The target is the bacterial hydrogenase maturation factor HypA, and the binder is a 63-residue minibinder.

Target sequence: MHEISLIESVVALVEDERRKQDFSRVRMIRLRLGALGHAEPEALRFCFDAVTRGTIAEGARLDIDIVLGEGWCSSCSRTVPLEERFAACPICGNAPVQMTAGDELRVAEMEVE

Starting binder sequence: MKALFVFDEEGRPPILIYRNEEKDTFDIEVFDYIDGEQILKSYNRYYRKDVPEEYRELVEILL

The two are predicted to dock like this:
């Protein structure tokens, strides 16, 4: 499952930082999820609960922020926001705009103690 | 003591923010990477009202 691999990577980042900072518990993790990617928030939450069991992140709140994508509009010669793949440029209306960002997942911050 | 670790982003190093609830202060540690090592670059302590604008949204998470 694509989502389980993503969550395993998230937990690995948390553990790596724990070794550096020696915190004992994670209370919240915020993820930024690109709107144009294929990961599903509910699947991420399910995988998170499963993968974190027995770790310092068990029971942490998972906050998922959806981030708009970006695309290149050749007519405007500029980067524009995209809500979905193959959408028209919101400025000039030409389509399709070439997607350039917005299909990734990142860990933004975590609350610890 | 509650803390917020902010992961690095392109062009911005990681940040660690500690809250002292009794004194209503925030300690802000900014790191850098040198040869793969995380090194403390700066440390500042602020009362809530004095937190620089660039960190204001982050400290709200710890309130």

Every structure and every outcome below is a computer prediction of how good the interface looks, and no experiment stands behind any of them.

## Step 1: F5N

F5 sits in the binder's first strand. Its ring packs against E17 and M110 of the target, and its backbone pairs with the backbone of M110 through a hydrogen bond. The replacement puts a small, polar asparagine in place of the large aromatic ring.

With F5N, the binder is predicted to hold the target far less firmly, so the starting design remains the template. The model finds no dependable placement for the variant, which leaves no new contacts to read. The likely reason is that asparagine cannot replace the greasy surface that phenylalanine offers M110.

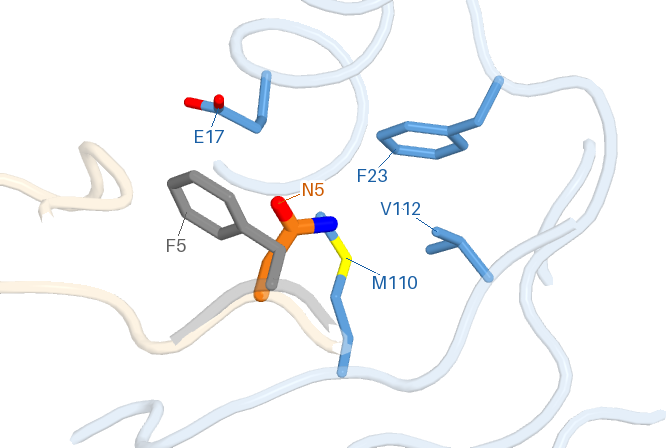
F5N laid onto the earlier design's pose, with the old side chain in gray, the new one in orange and target residues E17, F23, M110 and V112 in blue. In every panel, a dashed line is a polar contact in that particular model; the text counts only contacts that most of the models share.

## Step 2: E9F

E9 lies in the loop that follows the first strand, where its negative charge forms a salt bridge with R32 of the target. The replacement trades that charge for a neutral aromatic ring.

Engagement of the target by the E9F variant is predicted to wane sharply, and the template is unchanged. Again the model gives no trustworthy pose, so the fate of the contact with R32 can't be read directly. A reasonable inference is that phenylalanine has neither the charge nor the polar group to satisfy an arginine.

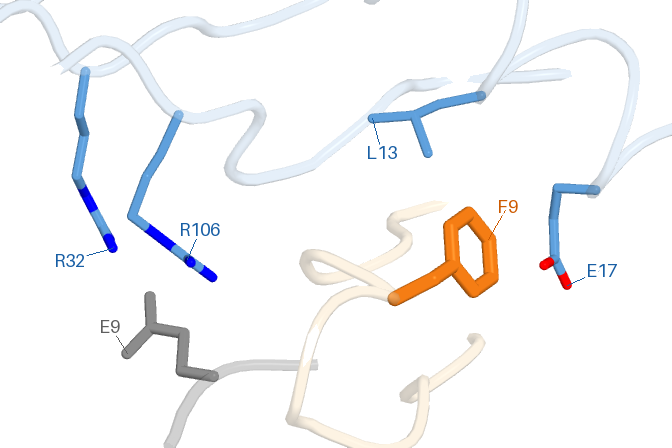
E9F laid onto the earlier design's pose, with target residues L13, E17, R32 and R106.

## Step 3: E9K

The same loop position is changed again, from the same template. This time the glutamate that pairs with R32 becomes a lysine, which keeps a long, charged side chain but reverses the sign of the charge.

Once E9K is in the sequence, affinity is expected to be lower, and the template stays as it was. The binder settles into a different pose, in which K9 makes only slight contact with the target's E104. Lysine and arginine are both positive, so repulsion probably makes the old arrangement near R32 unfavorable.

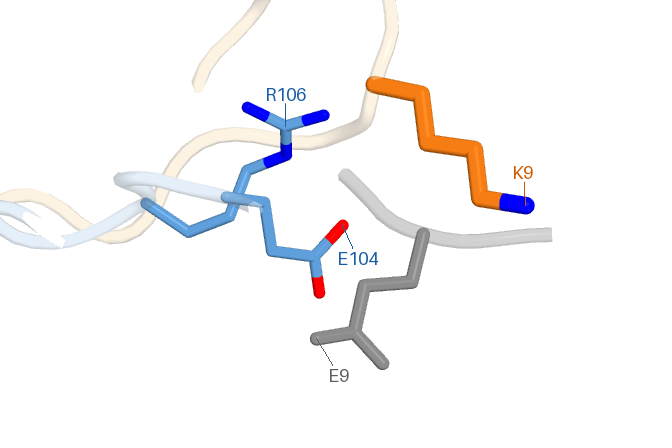
E9K in its new pose with the old binder laid onto it, showing target residues E104 and R106.

## Step 4: L4F and F5H

Two neighbors in the first strand change together. L4 packs against E109 and E111 of the target, while F5 packs against E17 and M110 and shares a backbone hydrogen bond with M110. Position 4 gains a larger aromatic side chain, and position 5 swaps phenylalanine for the more polar histidine.

When L4F and F5H are introduced, the complex with the target is predicted to be far weaker, so neither is carried forward. No reliable pose emerges for the pair. Histidine's polarity may suit the surroundings of M110 poorly, but this step alone can't say which replacement does the harm.

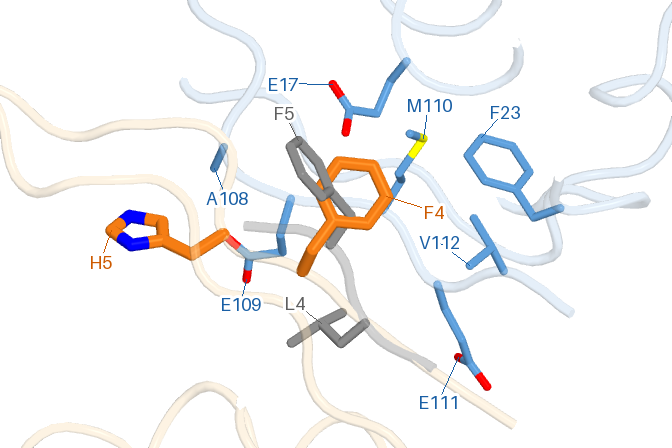
L4F and F5H laid onto the earlier design's pose, with target residues E17, F23, A108, E109, M110, E111 and V112.

## Step 5: A3G

A3 is also in the first strand. Its contribution comes from its backbone, which forms a hydrogen bond with the backbone of the target's V112. Glycine removes the small methyl side chain and leaves the backbone able to make the same bond.

Predicted binding affinity following A3G turns out higher, and the glycine version becomes the template. The bond to V112 survives. Elsewhere, F5 and L16 of the binder now pack against the target's F23, while K2 loses its salt bridge with E111 and I61 loses its packing on E109. The added nonpolar contact with F23 may outweigh those losses, though the contacts do not show how a change at position 3 brings it about.

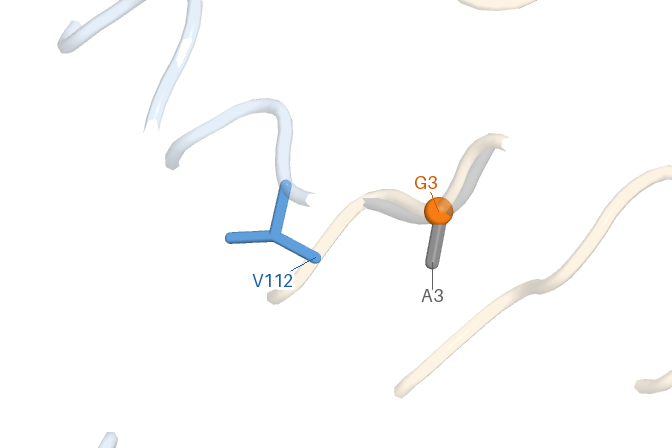
A3G beside target residue V112.

## Step 6: L58H

L58 sits in the binder's C-terminal helix and has no steady contact with the target. The replacement exchanges a nonpolar side chain for a polar one that can form hydrogen bonds.

Following L58H, this binder is predicted to bind the target about as tightly as the template, which therefore stays in place. H58 only grazes the target's E109, and the binder's Q38 picks up a hydrogen bond to Q21. A side chain at the margin of the interface probably has little leverage, whatever its polarity.

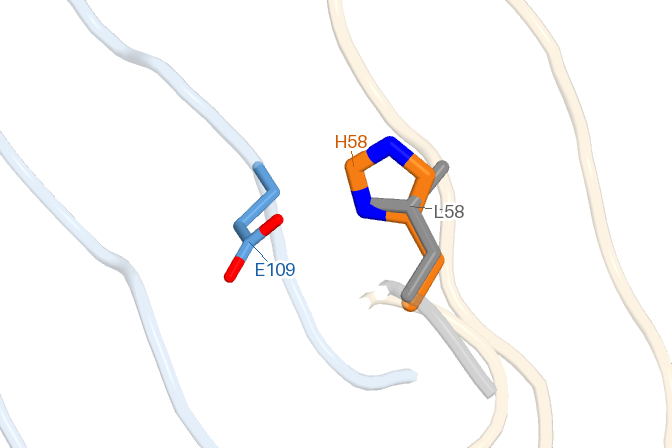
L58H near target residue E109.

## Step 7: P14Y and L16I

Two positions in the second strand change at once. P14 has no steady contact with the target, whereas L16 packs against Q21 and F23. Proline gives way to a large aromatic residue, and leucine to isoleucine, a nonpolar side chain of the same size but a different shape.

With P14Y and L16I, the binder is predicted to hold the target more firmly, and both replacements enter the template. Y14 still has no steady contact, and I16 makes only a light one with Q21. The gains are in the first strand: F5 adds packing on Q21 and V112, and F7 adds packing on L13. In exchange, L4 no longer packs on E109, E9 loses its salt bridge with R32, and Q38 loses its hydrogen bond to E17. Fuller burial of the two phenylalanines is a plausible reason for the gain, but the two replacements can't be credited separately.

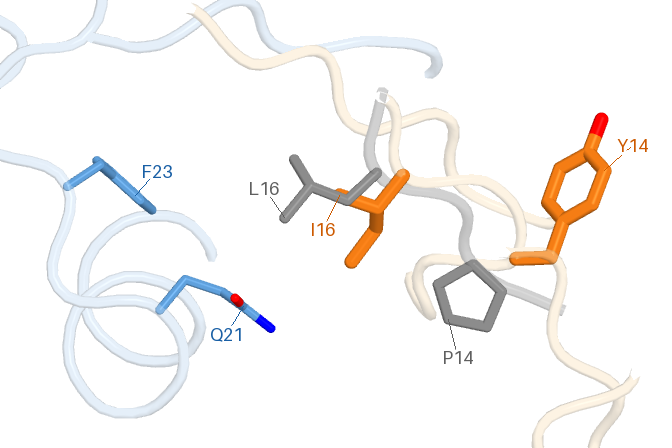
P14Y and L16I with target residues Q21 and F23.

## Step 8: G3A

Position 3 now returns to alanine, this time with Y14 and I16 in the sequence. G3 forms the backbone hydrogen bond with V112 of the target, and the replacement restores a methyl group.

Engagement of the target by the G3A variant is predicted to intensify, so alanine is carried forward. The bond to V112 is kept, and M1 of the binder now packs against the target's F23. That extra nonpolar contact may help. Still, the contacts don't explain why glycine was favored in the earlier sequence and alanine in this one.

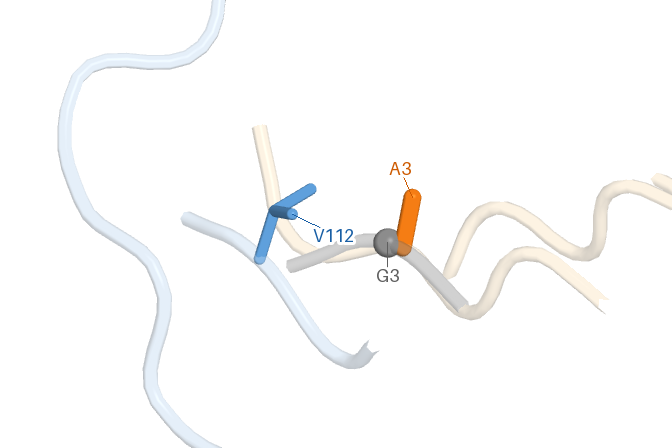
G3A beside target residue V112.

## Step 9: V6Y

V6, in the first strand, packs against the target's E109. Tyrosine is much larger and adds a hydroxyl group that can form hydrogen bonds.

Once V6Y is in the sequence, affinity is expected to be lower, and V6 is retained. Y6 does gain a hydrogen bond to E109 while still packing on it, and L4 packs on E109 as well. However, L62 in the C-terminal helix loses its packing on E111. The bulk of tyrosine may disturb its surroundings by more than the new bond repays.

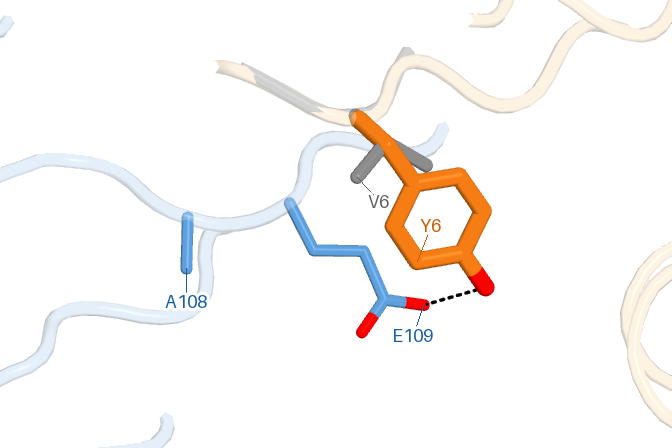
V6Y with target residues A108 and E109.

## Step 10: L58M

Back in the C-terminal helix, L58 of the current template just brushes the target's E109. Methionine is also nonpolar, but longer and more flexible.

When L58M is introduced, the modelled complex with the target is essentially no different, and the template stands. M58 has no steady contact with the target. Since the leucine contributes so little here, there is probably little to lose.

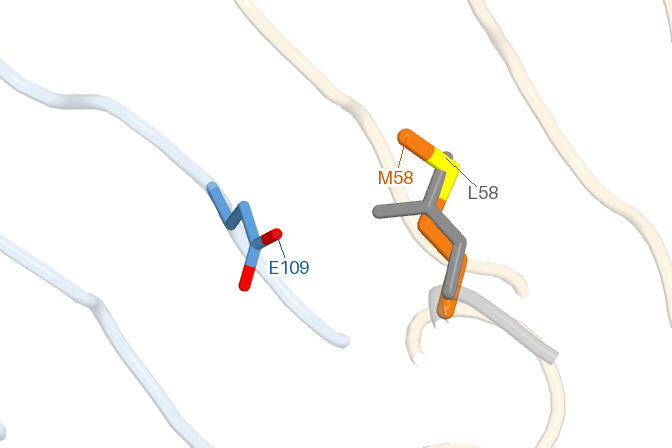
L58M near target residue E109.

## Step 11: E9Q

In the current template, E9 no longer bridges to R32 and packs against the target's R106 instead. Glutamine is almost the same size as glutamate and stays polar, but carries no charge.

Predicted binding affinity following E9Q turns out about the same, so E9 stays in the template. Q9 still packs on R106 and adds a hydrogen bond to it. That polar contact may make up for the missing charge.

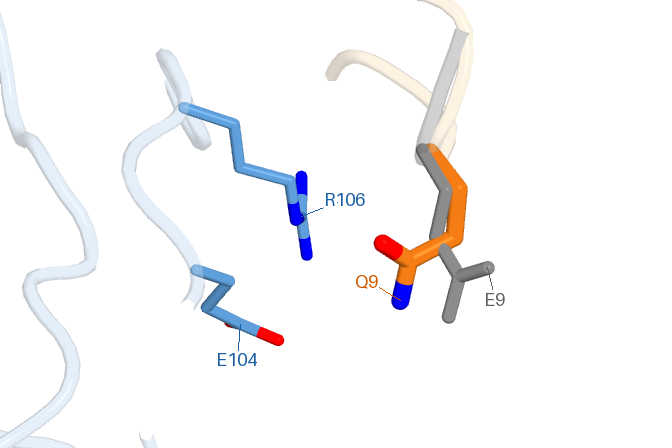
E9Q with target residues E104 and R106.

## Step 12: G11K

G11 lies in the loop between the first two strands, lightly touching L13 of the target. Lysine brings a long, positively charged side chain to a position that had none.

Following G11K, this binder is predicted to bind the target less tightly, and G11 is kept. K11 touches L13 no more than glycine did, while M1 loses its packing on F23. A charged side chain gains little from a nonpolar leucine, which may be part of the reason.

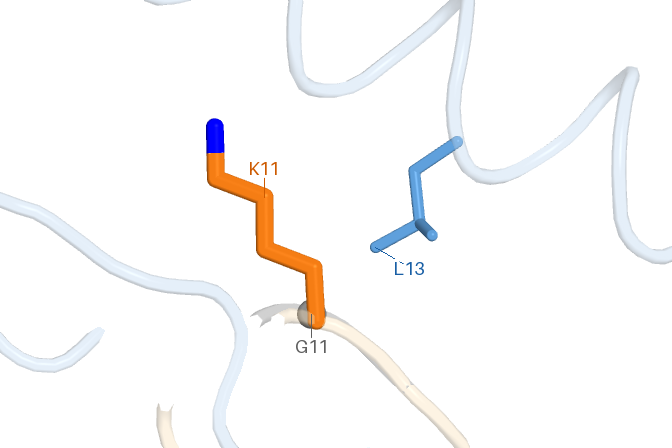
G11K near target residue L13.

## Step 13: Y18F and V59A

Y18, in the second strand, forms a hydrogen bond to the target's Q21. V59, in the C-terminal helix, has no steady contact. The first replacement removes only a hydroxyl group, and the second trims a nonpolar side chain.

With Y18F and V59A, the binder is predicted to hold the target about as firmly as before, and neither is carried forward. F18 keeps a faint touch on Q21 without the hydrogen bond, and A59 remains out of contact. The bond to Q21 may matter little, although an effect of one replacement could be hidden by the other.

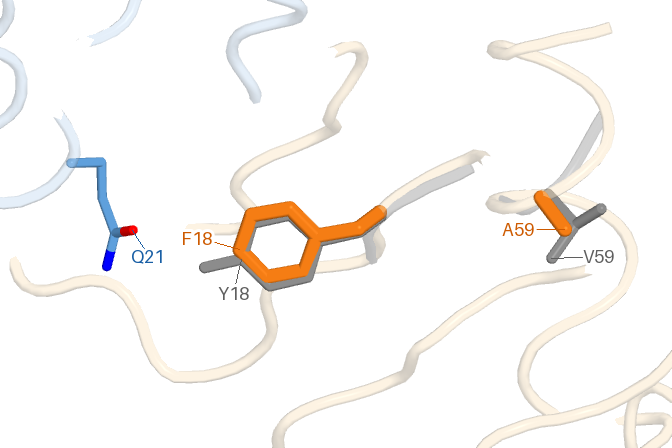
Y18F and V59A, with target residue Q21.

## Step 14: L58Y

Position 58 changes once more, from a leucine that only brushes E109 to a large aromatic residue with a hydroxyl group.

Engagement of the target by the L58Y variant is predicted to persist almost unchanged, and L58 remains. Y58 now packs properly against E109, yet the extra contact brings no clear benefit. Packing an aromatic ring against a charged glutamate may simply be worth little here.

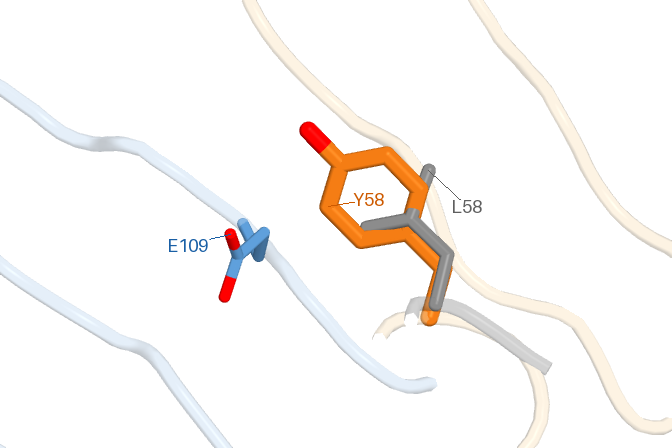
L58Y with target residue E109.

## Step 15: F5N

The replacement from the first step returns in the improved sequence. F5 now packs against Q21, F23, M110 and V112 of the target, and still shares the backbone hydrogen bond with M110.

Once F5N is in the sequence, affinity is expected to be lower, so F5 stays. This time the pose can be read. N5 keeps the backbone bond and some packing on M110, and gains a hydrogen bond to Q21, but its packing on F23 and V112 is gone. Elsewhere, M1 loses F23, Y18 loses its bond to Q21, and K2 packs on R27. One polar bond probably can't repay the lost nonpolar packing.

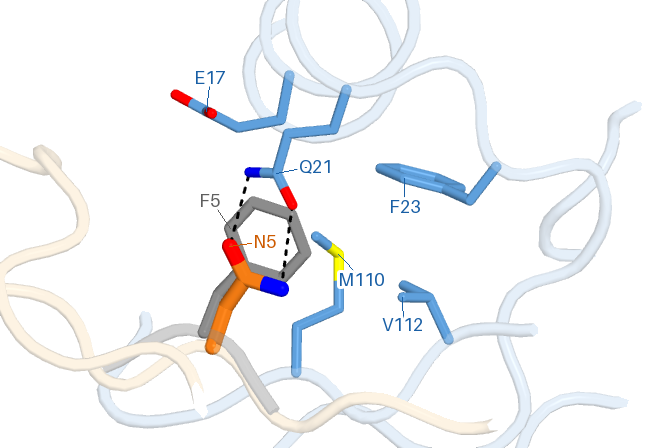
F5N with target residues E17, Q21, F23, M110 and V112.

## Step 16: F7M

F7, in the first strand, packs against L13, E17, V107, A108, E109 and M110 of the target. Its backbone also bonds to R106 and to the backbone of A108. Methionine stays nonpolar but gives up the aromatic ring.

When F7M is introduced, the complex with the target is predicted to be weaker, and F7 is retained. Both backbone bonds survive, but M7 packs only on E17, V107 and A108. M1 also loses F23, while K2 gains packing on R27. The slimmer side chain likely fills this site less completely than the ring.

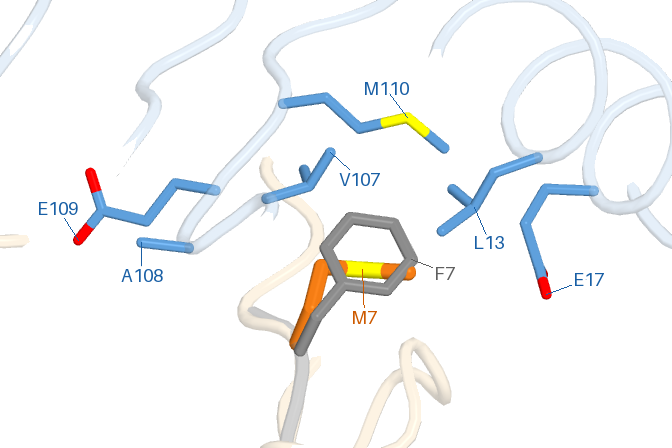
F7M with target residues L13, E17, V107, A108, E109 and M110.

## Step 17: L4F

L4F now appears without a change at position 5. In the template, L4 packs against the target's E111.

Predicted binding affinity following L4F turns out lower, and L4 stays. F4 itself touches more of the target, packing on M28, E109, M110 and E111, and M1 reaches D22. Meanwhile V6 loses E109 and L62 loses E111. The larger ring may gain its contacts at its neighbors' expense.

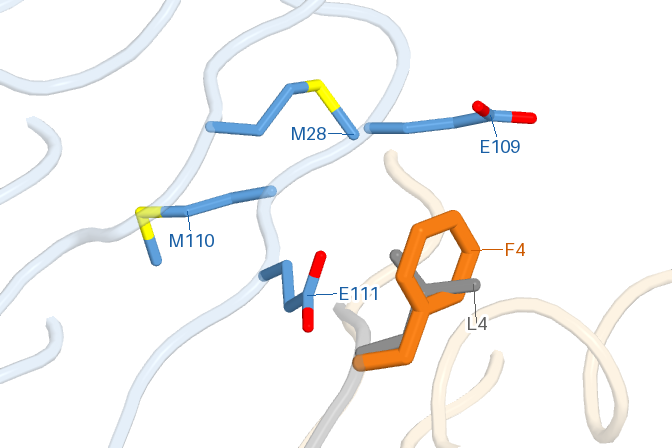
L4F with target residues M28, E109, M110 and E111.

## The final design

The best design overall is the template that emerged from step 8. With alanine back at position 3, it differs from the start only by P14Y and L16I, and it is predicted to be far better.

Final binder sequence: MKALFVFDEEGRPYIIIYRNEEKDTFDIEVFDYIDGEQILKSYNRYYRKDVPEEYRELVEILL

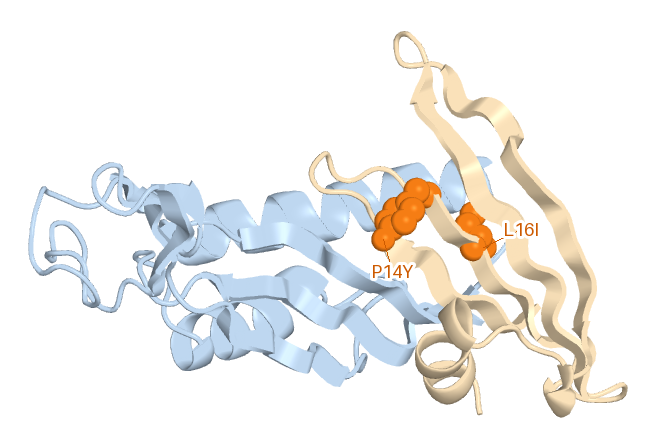
The whole final complex, with the target in pale blue, the binder in pale orange and the side chains that differ from the start as orange spheres.

## What this target wants from a binder

The predictions favor a binder whose first strand runs along target residues 106 to 112, held by backbone hydrogen bonds from positions 3, 5 and 7. Those bonds aren't enough alone: N5 and M7 keep theirs and still fare worse.

Positions 5 and 7 call for phenylalanine, which packs against nonpolar residues such as M110. Asparagine loses at position 5 in both sequences tried, and methionine loses at position 7. Positions 4 and 6 favor the modest nonpolar side chains leucine and valine, since larger aromatics add contacts there but weaken the predicted complex.

Position 9 faces arginines and suits glutamate or, in the later sequence, glutamine. Lysine and phenylalanine are best avoided, as is lysine at position 11. Position 58 tolerates histidine, methionine and tyrosine without clear gain, so it offers little leverage.

Y14 and I16 are favored as a pair, with their separate shares unknown. At position 3, the choice between glycine and alanine depends on the rest of the sequence. The broader lesson is to judge a replacement by the whole interface, because a new contact can cost more elsewhere than it brings.